The target was a toxin of the RelE/ParE family, from a type II toxin-antitoxin system in Flavobacteriales. Its site combined a helical surface rich in aromatic and aliphatic side chains with neighbouring loops and a strand.

Target sequence: MEYFIEISEEAKANIEEALNYYSVISTSLKDRFEAELSKSIDLLSKNPLQHQIRYRKIRIAFTSVFPYGIHYIVENEYVYIFNILHTKRFFK

The starting minibinder had 63 residues: SREFLLKIISIIIKIMEKNNVPPDVLDDAKKQYDKIKSGDIDIEKAKDIIIVYVEYIYNYINQ

The two are predicted to dock like this:
């Protein structure tokens, strides 16, 4: 069974911000980030329940090389992604 | 200083080579070095570039 992915306007803005951040620095990093994020979202459409509930139904799936967390909930056959956030910056 | 930042990027490139970082990322880093050396990239942007590459390398090695 595959789940329907719904991406909030805030999560879409998070994606655009991250893509812009990498594109200003390196097209290769931007392309690799985009591919890794797309793969992570695709995995959520197939097995969104593998990630444990962190807080009030909220689950977080982490990308691998790029330090981002996909914040989502599962309701029925839907995965609602409400934020995609940088997990930690080395020099902040 | 620009000279210091170029030394840091040289170290980053050597780390990328040693750890078999994907060729497109490595080649891009080499182009960044040349642009910083020529002055096409200013010092503040060079600092931002270094931070992004350090973050990438750290995560690439530790994945």
């Amino acid at each position: 069974m595959e789940y329907f992915i719904e991406i909030s306007e805030e999560a879409k803005a998070n994606i655009e911000e991250a893509l812009n951040y990498y594109s200003v620095i390196s097209t290769s990093l931007k392309d690799r980030f985009e591919a890794e994020l797309s793969k992570s979202i695709d995995l959520l459409s197939k097995n969104p329940l593998q990630h444990q509930i962190r807080y009030r139904k909220i689950r977080i799936a982490f990308t691998s090389v790029f330090p981002y967390g996909i914040h989502y909930i599962v309701e029925n056959e839907y995965v609602y992604i409400f934020n995609i956030l940088h997990t930690k910056r080395f020099f902040k | 200083s620009r000279e210091f930042l170029l030394k840091i990027i040289s170290i980053i490139i050597k780390i990328m080579e040693k750890n078999n970082v994907p060729p497109d990322v490595l080649d891009d880093a080499k182009k960044q070095y040349d642009k910083i050396k020529s002055g096409d990239i200013d010092i503040e942007k060079a600092k931002d570039i270094i931070i992004v590459y350090v973050e990438y390398i750290y995560n690439y090695i530790n994945q």

Binder helix 2 ran along the target from Ile25 to Arg32, while helix 3 covered the target's Tyr21, Tyr22, Ile25 and Leu29 and reached its Val65 loop. Nothing was measured: the structures were predicted, and every binding outcome was inferred from them. Each candidate was made from, and compared with, the best design so far, called the template.

In the K45R variant, predicted recognition of the target was intact. Lys45, on binder helix 3, had only grazed the target's Val24, whereas arginine hydrogen-bonded to that residue's backbone. The bond brought no evident benefit, and the template kept lysine.

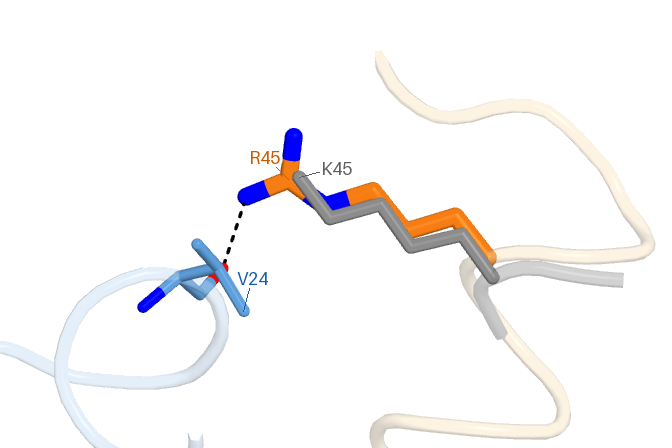
K45R beside target Val24, with the old side chain gray, the new one orange and the target blue. These views use one predicted model apiece and draw its polar contacts as dashes; a bond that most other predictions lack is treated as absent in the text.

Together, P22A, D24S, Q32M and E55A sharply decreased the binder's predicted affinity. No reliable placement emerged. In the template, Pro22 and Asp24 had engaged the target's Arg32, Gln32 had hydrogen-bonded to its Ile25 backbone, and Glu55 to its His86. Removing so much at once was probably too costly, though no single mutation could be blamed.

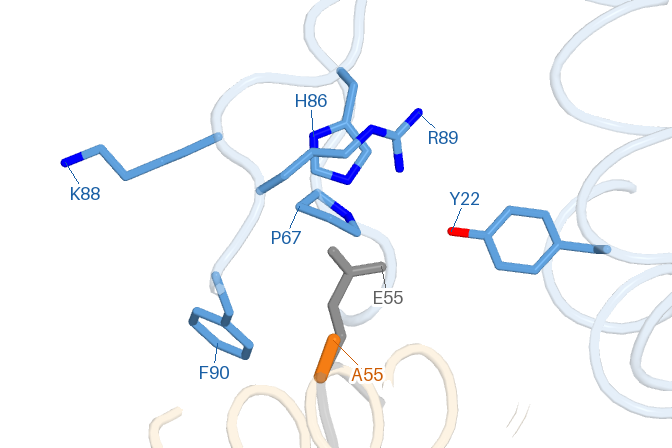
E55A laid onto the template's pose, with target Tyr22, Pro67, His86 and Phe90.

With K37E and I49S applied, modelled binding strengthened. Position 37, on helix 2, made no lasting contact either way, and Ser49, on helix 3, still met the target's Ile25. Binder Tyr53 now reached Ile25 too, and binder Asp28 bonded to the target's Thr27 backbone, although Gln32 lost its bond. The smaller residue may have let its neighbours settle. Both mutations entered the template.

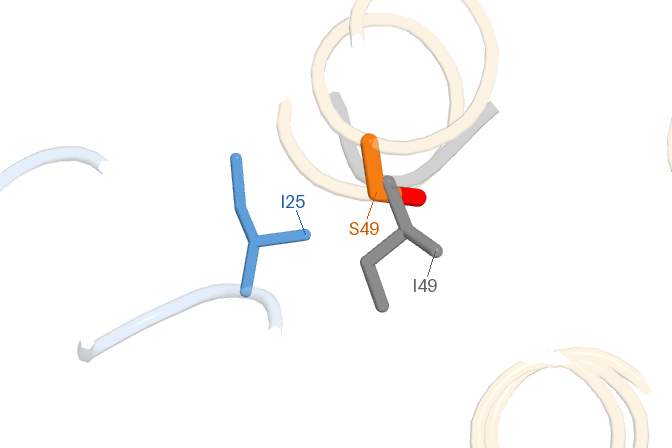
I49S beside target Ile25.

When S49W was introduced, predicted binding was weakened. Despite its bulk, tryptophan hardly reached the target's Ile25. Binder Tyr53 gained a hydrogen bond to target Ser26, but Asp28 lost its packing there and its Thr27 bond, suggesting that the large ring disturbed the fit. Serine stayed.

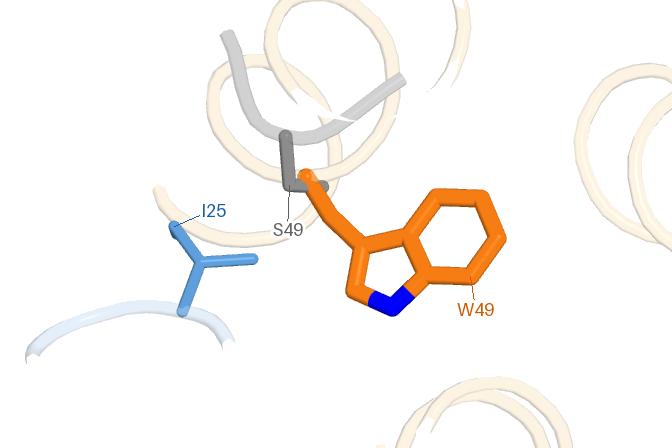
S49W beside target Ile25.

N59G seemed, by prediction, to help binding. Asn59, late in helix 3, had rested against the target's Val65 and hydrogen-bonded to its backbone. Glycine merely brushed Ser64 and Val65, and binder Asp28 lost its bond to target Thr27. The contacts did not explain the gain, but Gly59 was carried forward.

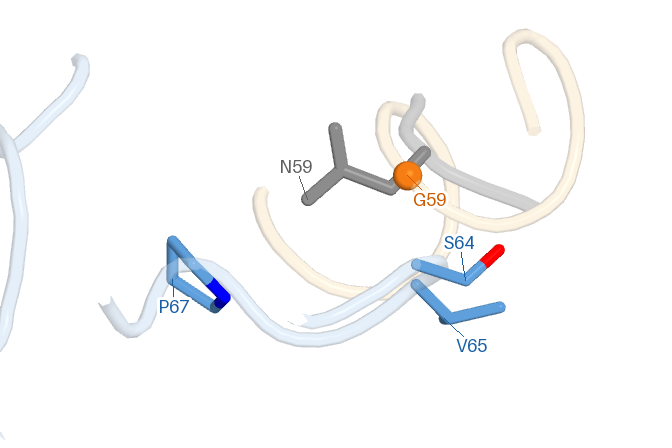
N59G with target Ser64, Val65 and Pro67.

P22E and S49L, placed in the template, appeared strongly unfavorable to modelled binding. Glu22, in the loop before helix 2, added a salt bridge to the target's Arg32, and Leu49 lay against its Ile25. However, binder Asp24 and Asp28 lost backbone-mediated bonds with target Ser28, and Tyr53 left Ile25. Lost proline rigidity or added bulk could have been responsible, and neither mutation was kept.

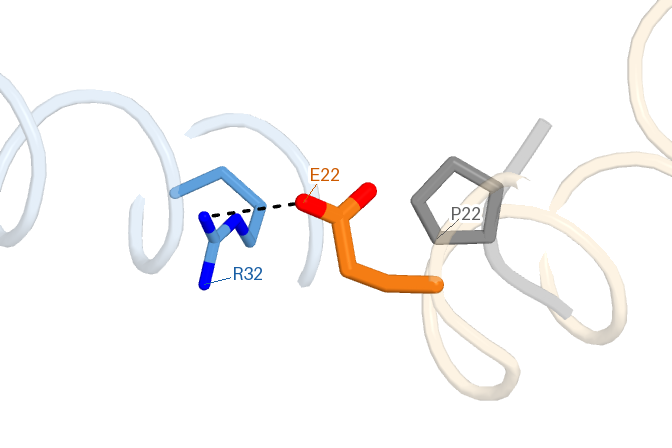
P22E beside target Arg32.

In the K18E variant, predicted recognition was far poorer. Neither side chain at this helix 1 position touched the target consistently, so the contacts offered no explanation. Reversing the charge might have unsettled the binder itself. The template retained Lys18.

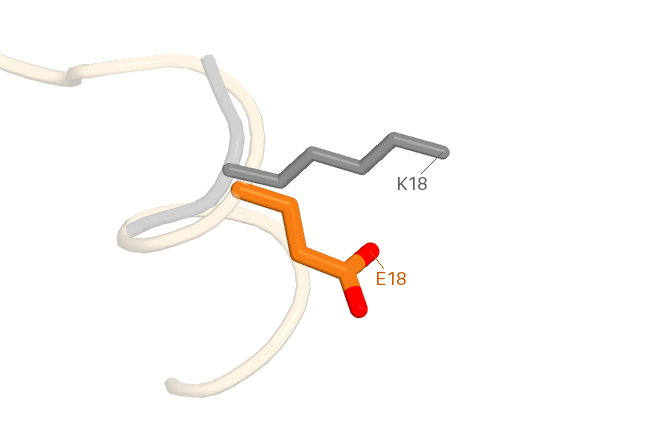
K18E, with no target residue near enough to draw.

Combining Q32H, V52W, Y56F and Q63H greatly decreased computed affinity, and the candidate was dropped without a trustworthy pose. Binder Val52 had nestled among the target's Tyr21, Tyr22 and Ile25, and Tyr56 against its Leu29, Val65 and Phe66. Tryptophan plausibly overfilled the first space, but that could not be separated from losing the tyrosine hydroxyl or the glutamines near target Ile25 and Val65.

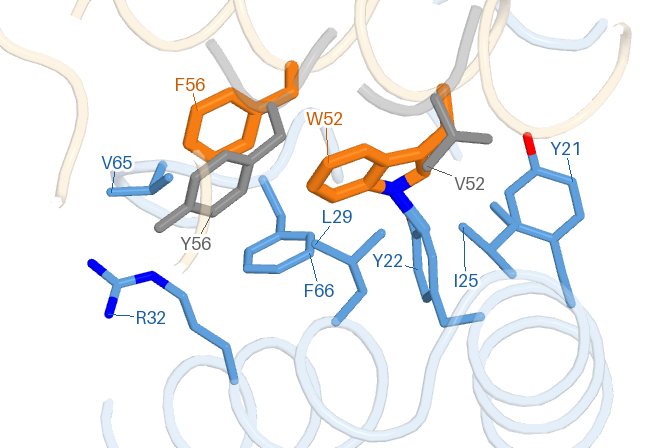
V52W and Y56F with target Tyr21, Tyr22, Ile25, Leu29, Val65 and Phe66.

With D24G and I51V applied, binding was expected to persist about unchanged. Gly24 gave up the salt bridge to the target's Arg32 but kept a main-chain bond to its Ser28, and Val51 touched target Phe91 as isoleucine had. Binder Asp28 regained its Thr27 bond. The salt bridge therefore looked dispensable in this setting. The template stood.

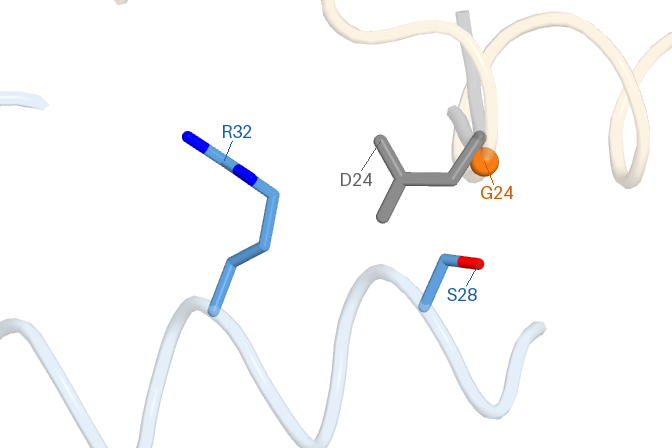
D24G with target Ser28 and Arg32.

When D28N, D48A, S49M and Y56K were introduced, predicted binding was severely weakened, with no dependable pose. Binder Asp28 had hydrogen-bonded to the target's Ser26 and Ser28, and positions 48 and 49 had bordered its Ile25. Altering that network, enlarging residue 49 or putting a charge into Tyr56's hydrophobic patch could each have hurt. All were discarded.

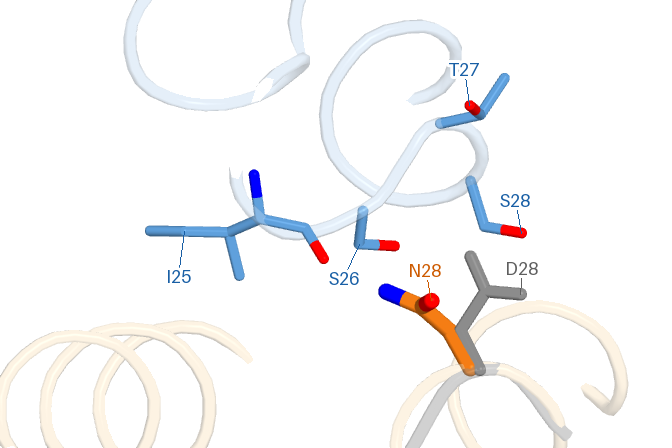
D28N laid onto the template's pose, with target Ile25, Ser26, Thr27 and Ser28.

Y58K with G59S seemed to hurt modelled binding badly. Binder Tyr58 had leaned on the target's Phe90, whereas lysine sat near its Lys88, where repulsion was likely. Ser59 restored the backbone bond to target Val65, and binder Gln63 shifted from Val65 to Ser64. Either mutation might have contributed, and neither was retained.

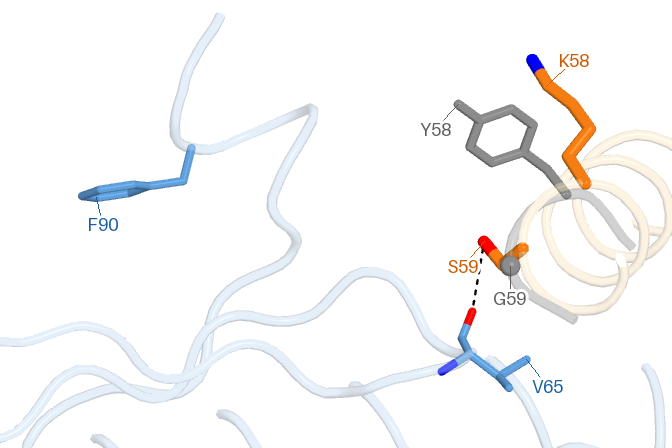
G59S and Y58K with target Val65 and Phe90.

P22E and Y53R appeared unfavorable to predicted binding. Glu22 again formed a salt bridge with the target's Arg32. Arg53 traded tyrosine's packing against target Ile25 and Leu29 for a bond to the Ile25 backbone, probably a poor exchange on a greasy surface. Helix 2 also lost hydrogen bonds to target Ser28, as in the earlier P22E candidate. The template was unchanged.

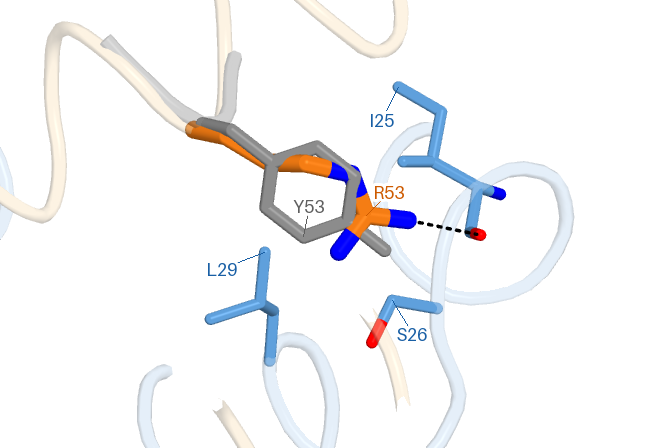
Y53R with target Ile25, Ser26 and Leu29.

In the variant carrying D34E, K45E, I51E and Y53F, predicted recognition was better. Phe53 kept the target's Ile25 and Leu29 and added Ser26, perhaps fitting closer without the hydroxyl. Glu51 left target Phe91 and skimmed Tyr21, while positions 34 and 45 stayed peripheral. Binder Asp28 recovered its Thr27 bond, Gln32 settled against target Ile25, and Glu55 bonded to target Tyr22. The credit could not be divided, and all four entered the template.

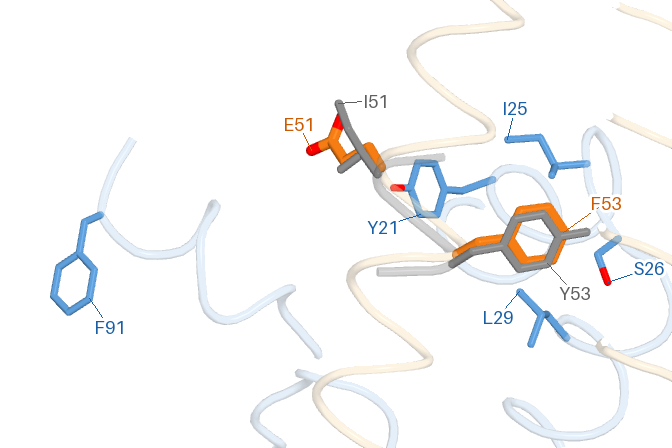
Y53F and I51E with target Tyr21, Ile25, Ser26, Leu29 and Phe91.

The D48K mutation did not appreciably alter computed affinity. Asp48, on helix 3, had scarcely met the target's Ile25, while the longer lysine lay along Tyr21 and Ile25, and binder Val54 reached target Phe91. The extra contact brought no clear advantage, so aspartate remained.

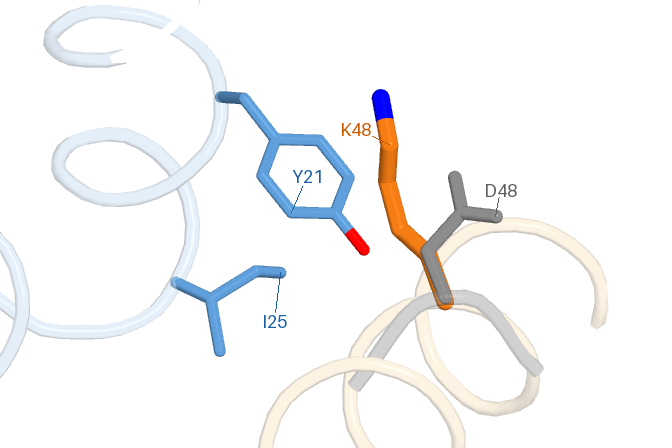
D48K with target Tyr21 and Ile25.

With D48E and E51Q applied, binding was expected to weaken. Glu48 gained packing and a hydrogen bond at the target's Tyr21, but Gln51 moved to its Arg89, and binder Glu55 lost its bond to target Tyr22. That loss, or the reduced negative charge, may have outweighed the gains. The pair was set aside.

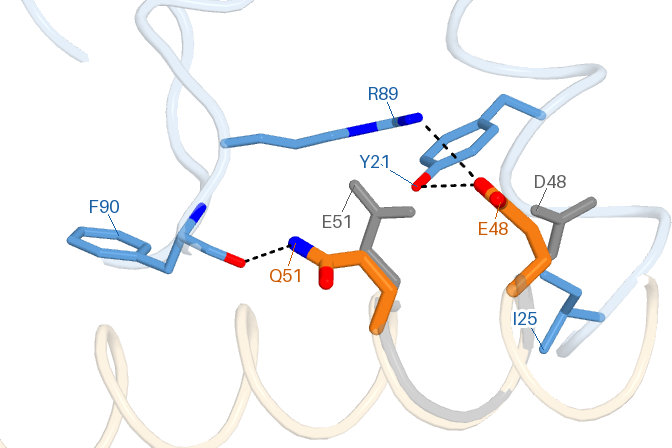
E51Q and D48E with target Tyr21, Ile25, Arg89 and Phe90.

When S49A was introduced, predicted binding was left essentially unchanged. Ser49 by now only grazed the target's Ile25. Alanine sat against it more fully, and binder Gln32 bonded to its backbone. Small size apparently mattered more than the hydroxyl, and the template kept serine.

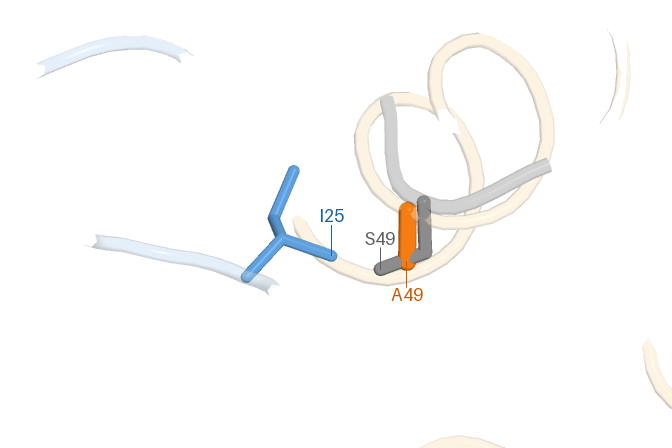
S49A beside target Ile25.

V25M seemed to hurt predicted binding greatly. Val25, on binder helix 2, had rested on the target's Leu29, whereas methionine spread across Ser28, Leu29 and Arg32. Binder Asp28, Gln32 and Phe53 lost contacts with target Thr27, Ile25 and Ser26 respectively, as though the longer chain had wedged the surfaces apart. Valine stayed.

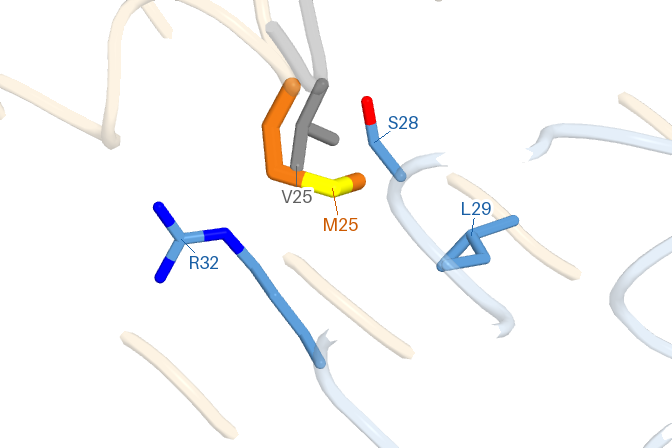
V25M with target Ser28, Leu29 and Arg32.

D48N appeared inconsequential for modelled binding. Asparagine, like aspartate, only brushed the target's Ile25, suggesting that the charge at this edge position mattered little. It was not adopted.

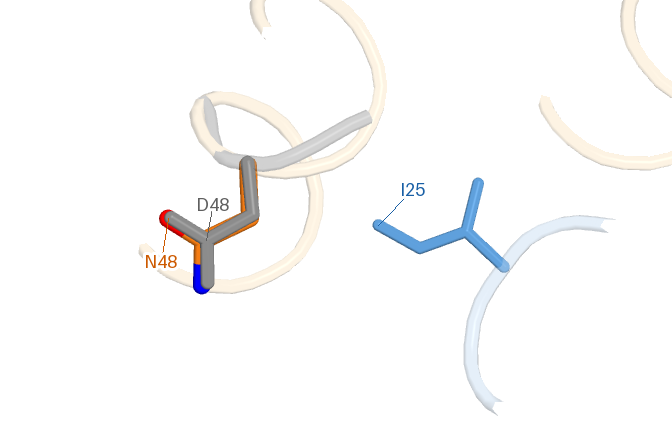
D48N beside target Ile25.

The best design overall carried D34E, K37E, K45E, I49S, I51E, Y53F and N59G. It was predicted to bind far better than the start, with a confidently modelled interface.

Final sequence: SREFLLKIISIIIKIMEKNNVPPDVLDDAKKQYEKIESGDIDIEEAKDSIEVFVEYIYGYINQ

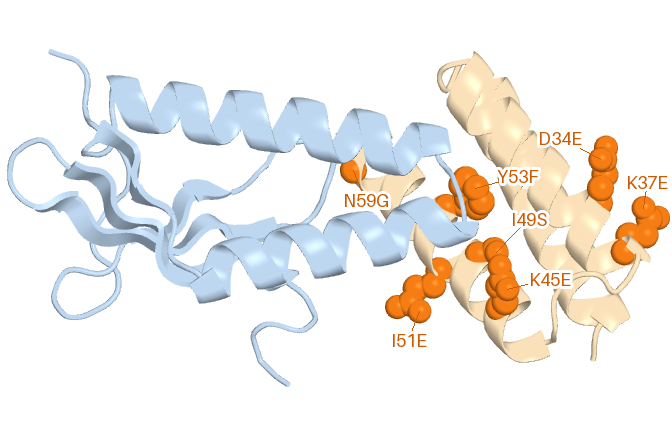
The final complex, with the target pale blue, the binder pale orange and side chains that differ from the start as orange spheres.

The predictions favored a closely fitted hydrophobic core: compact valines at binder positions 25 and 52, phenylalanine at 53 over the target's Ile25 and Leu29, and tyrosine at 56 against its Leu29, Val65 and Phe66. Around that core, binder Asp28 bonded to the target's Ser26 to Ser28 stretch, Glu55 to its Tyr22 and His86, and Pro22 and Asp24 met its Arg32, although most of these positions were only mutated in combination. Serine or alanine was preferred at binder position 49 and glycine at 59, while 45 and 48 were fairly tolerant. The predictions argued against bulk at 25 or 49 and glutamate at 18 and, less certainly, against replacing Pro22 or exchanging the aromatics at 53, 56 and 58 for positive charges.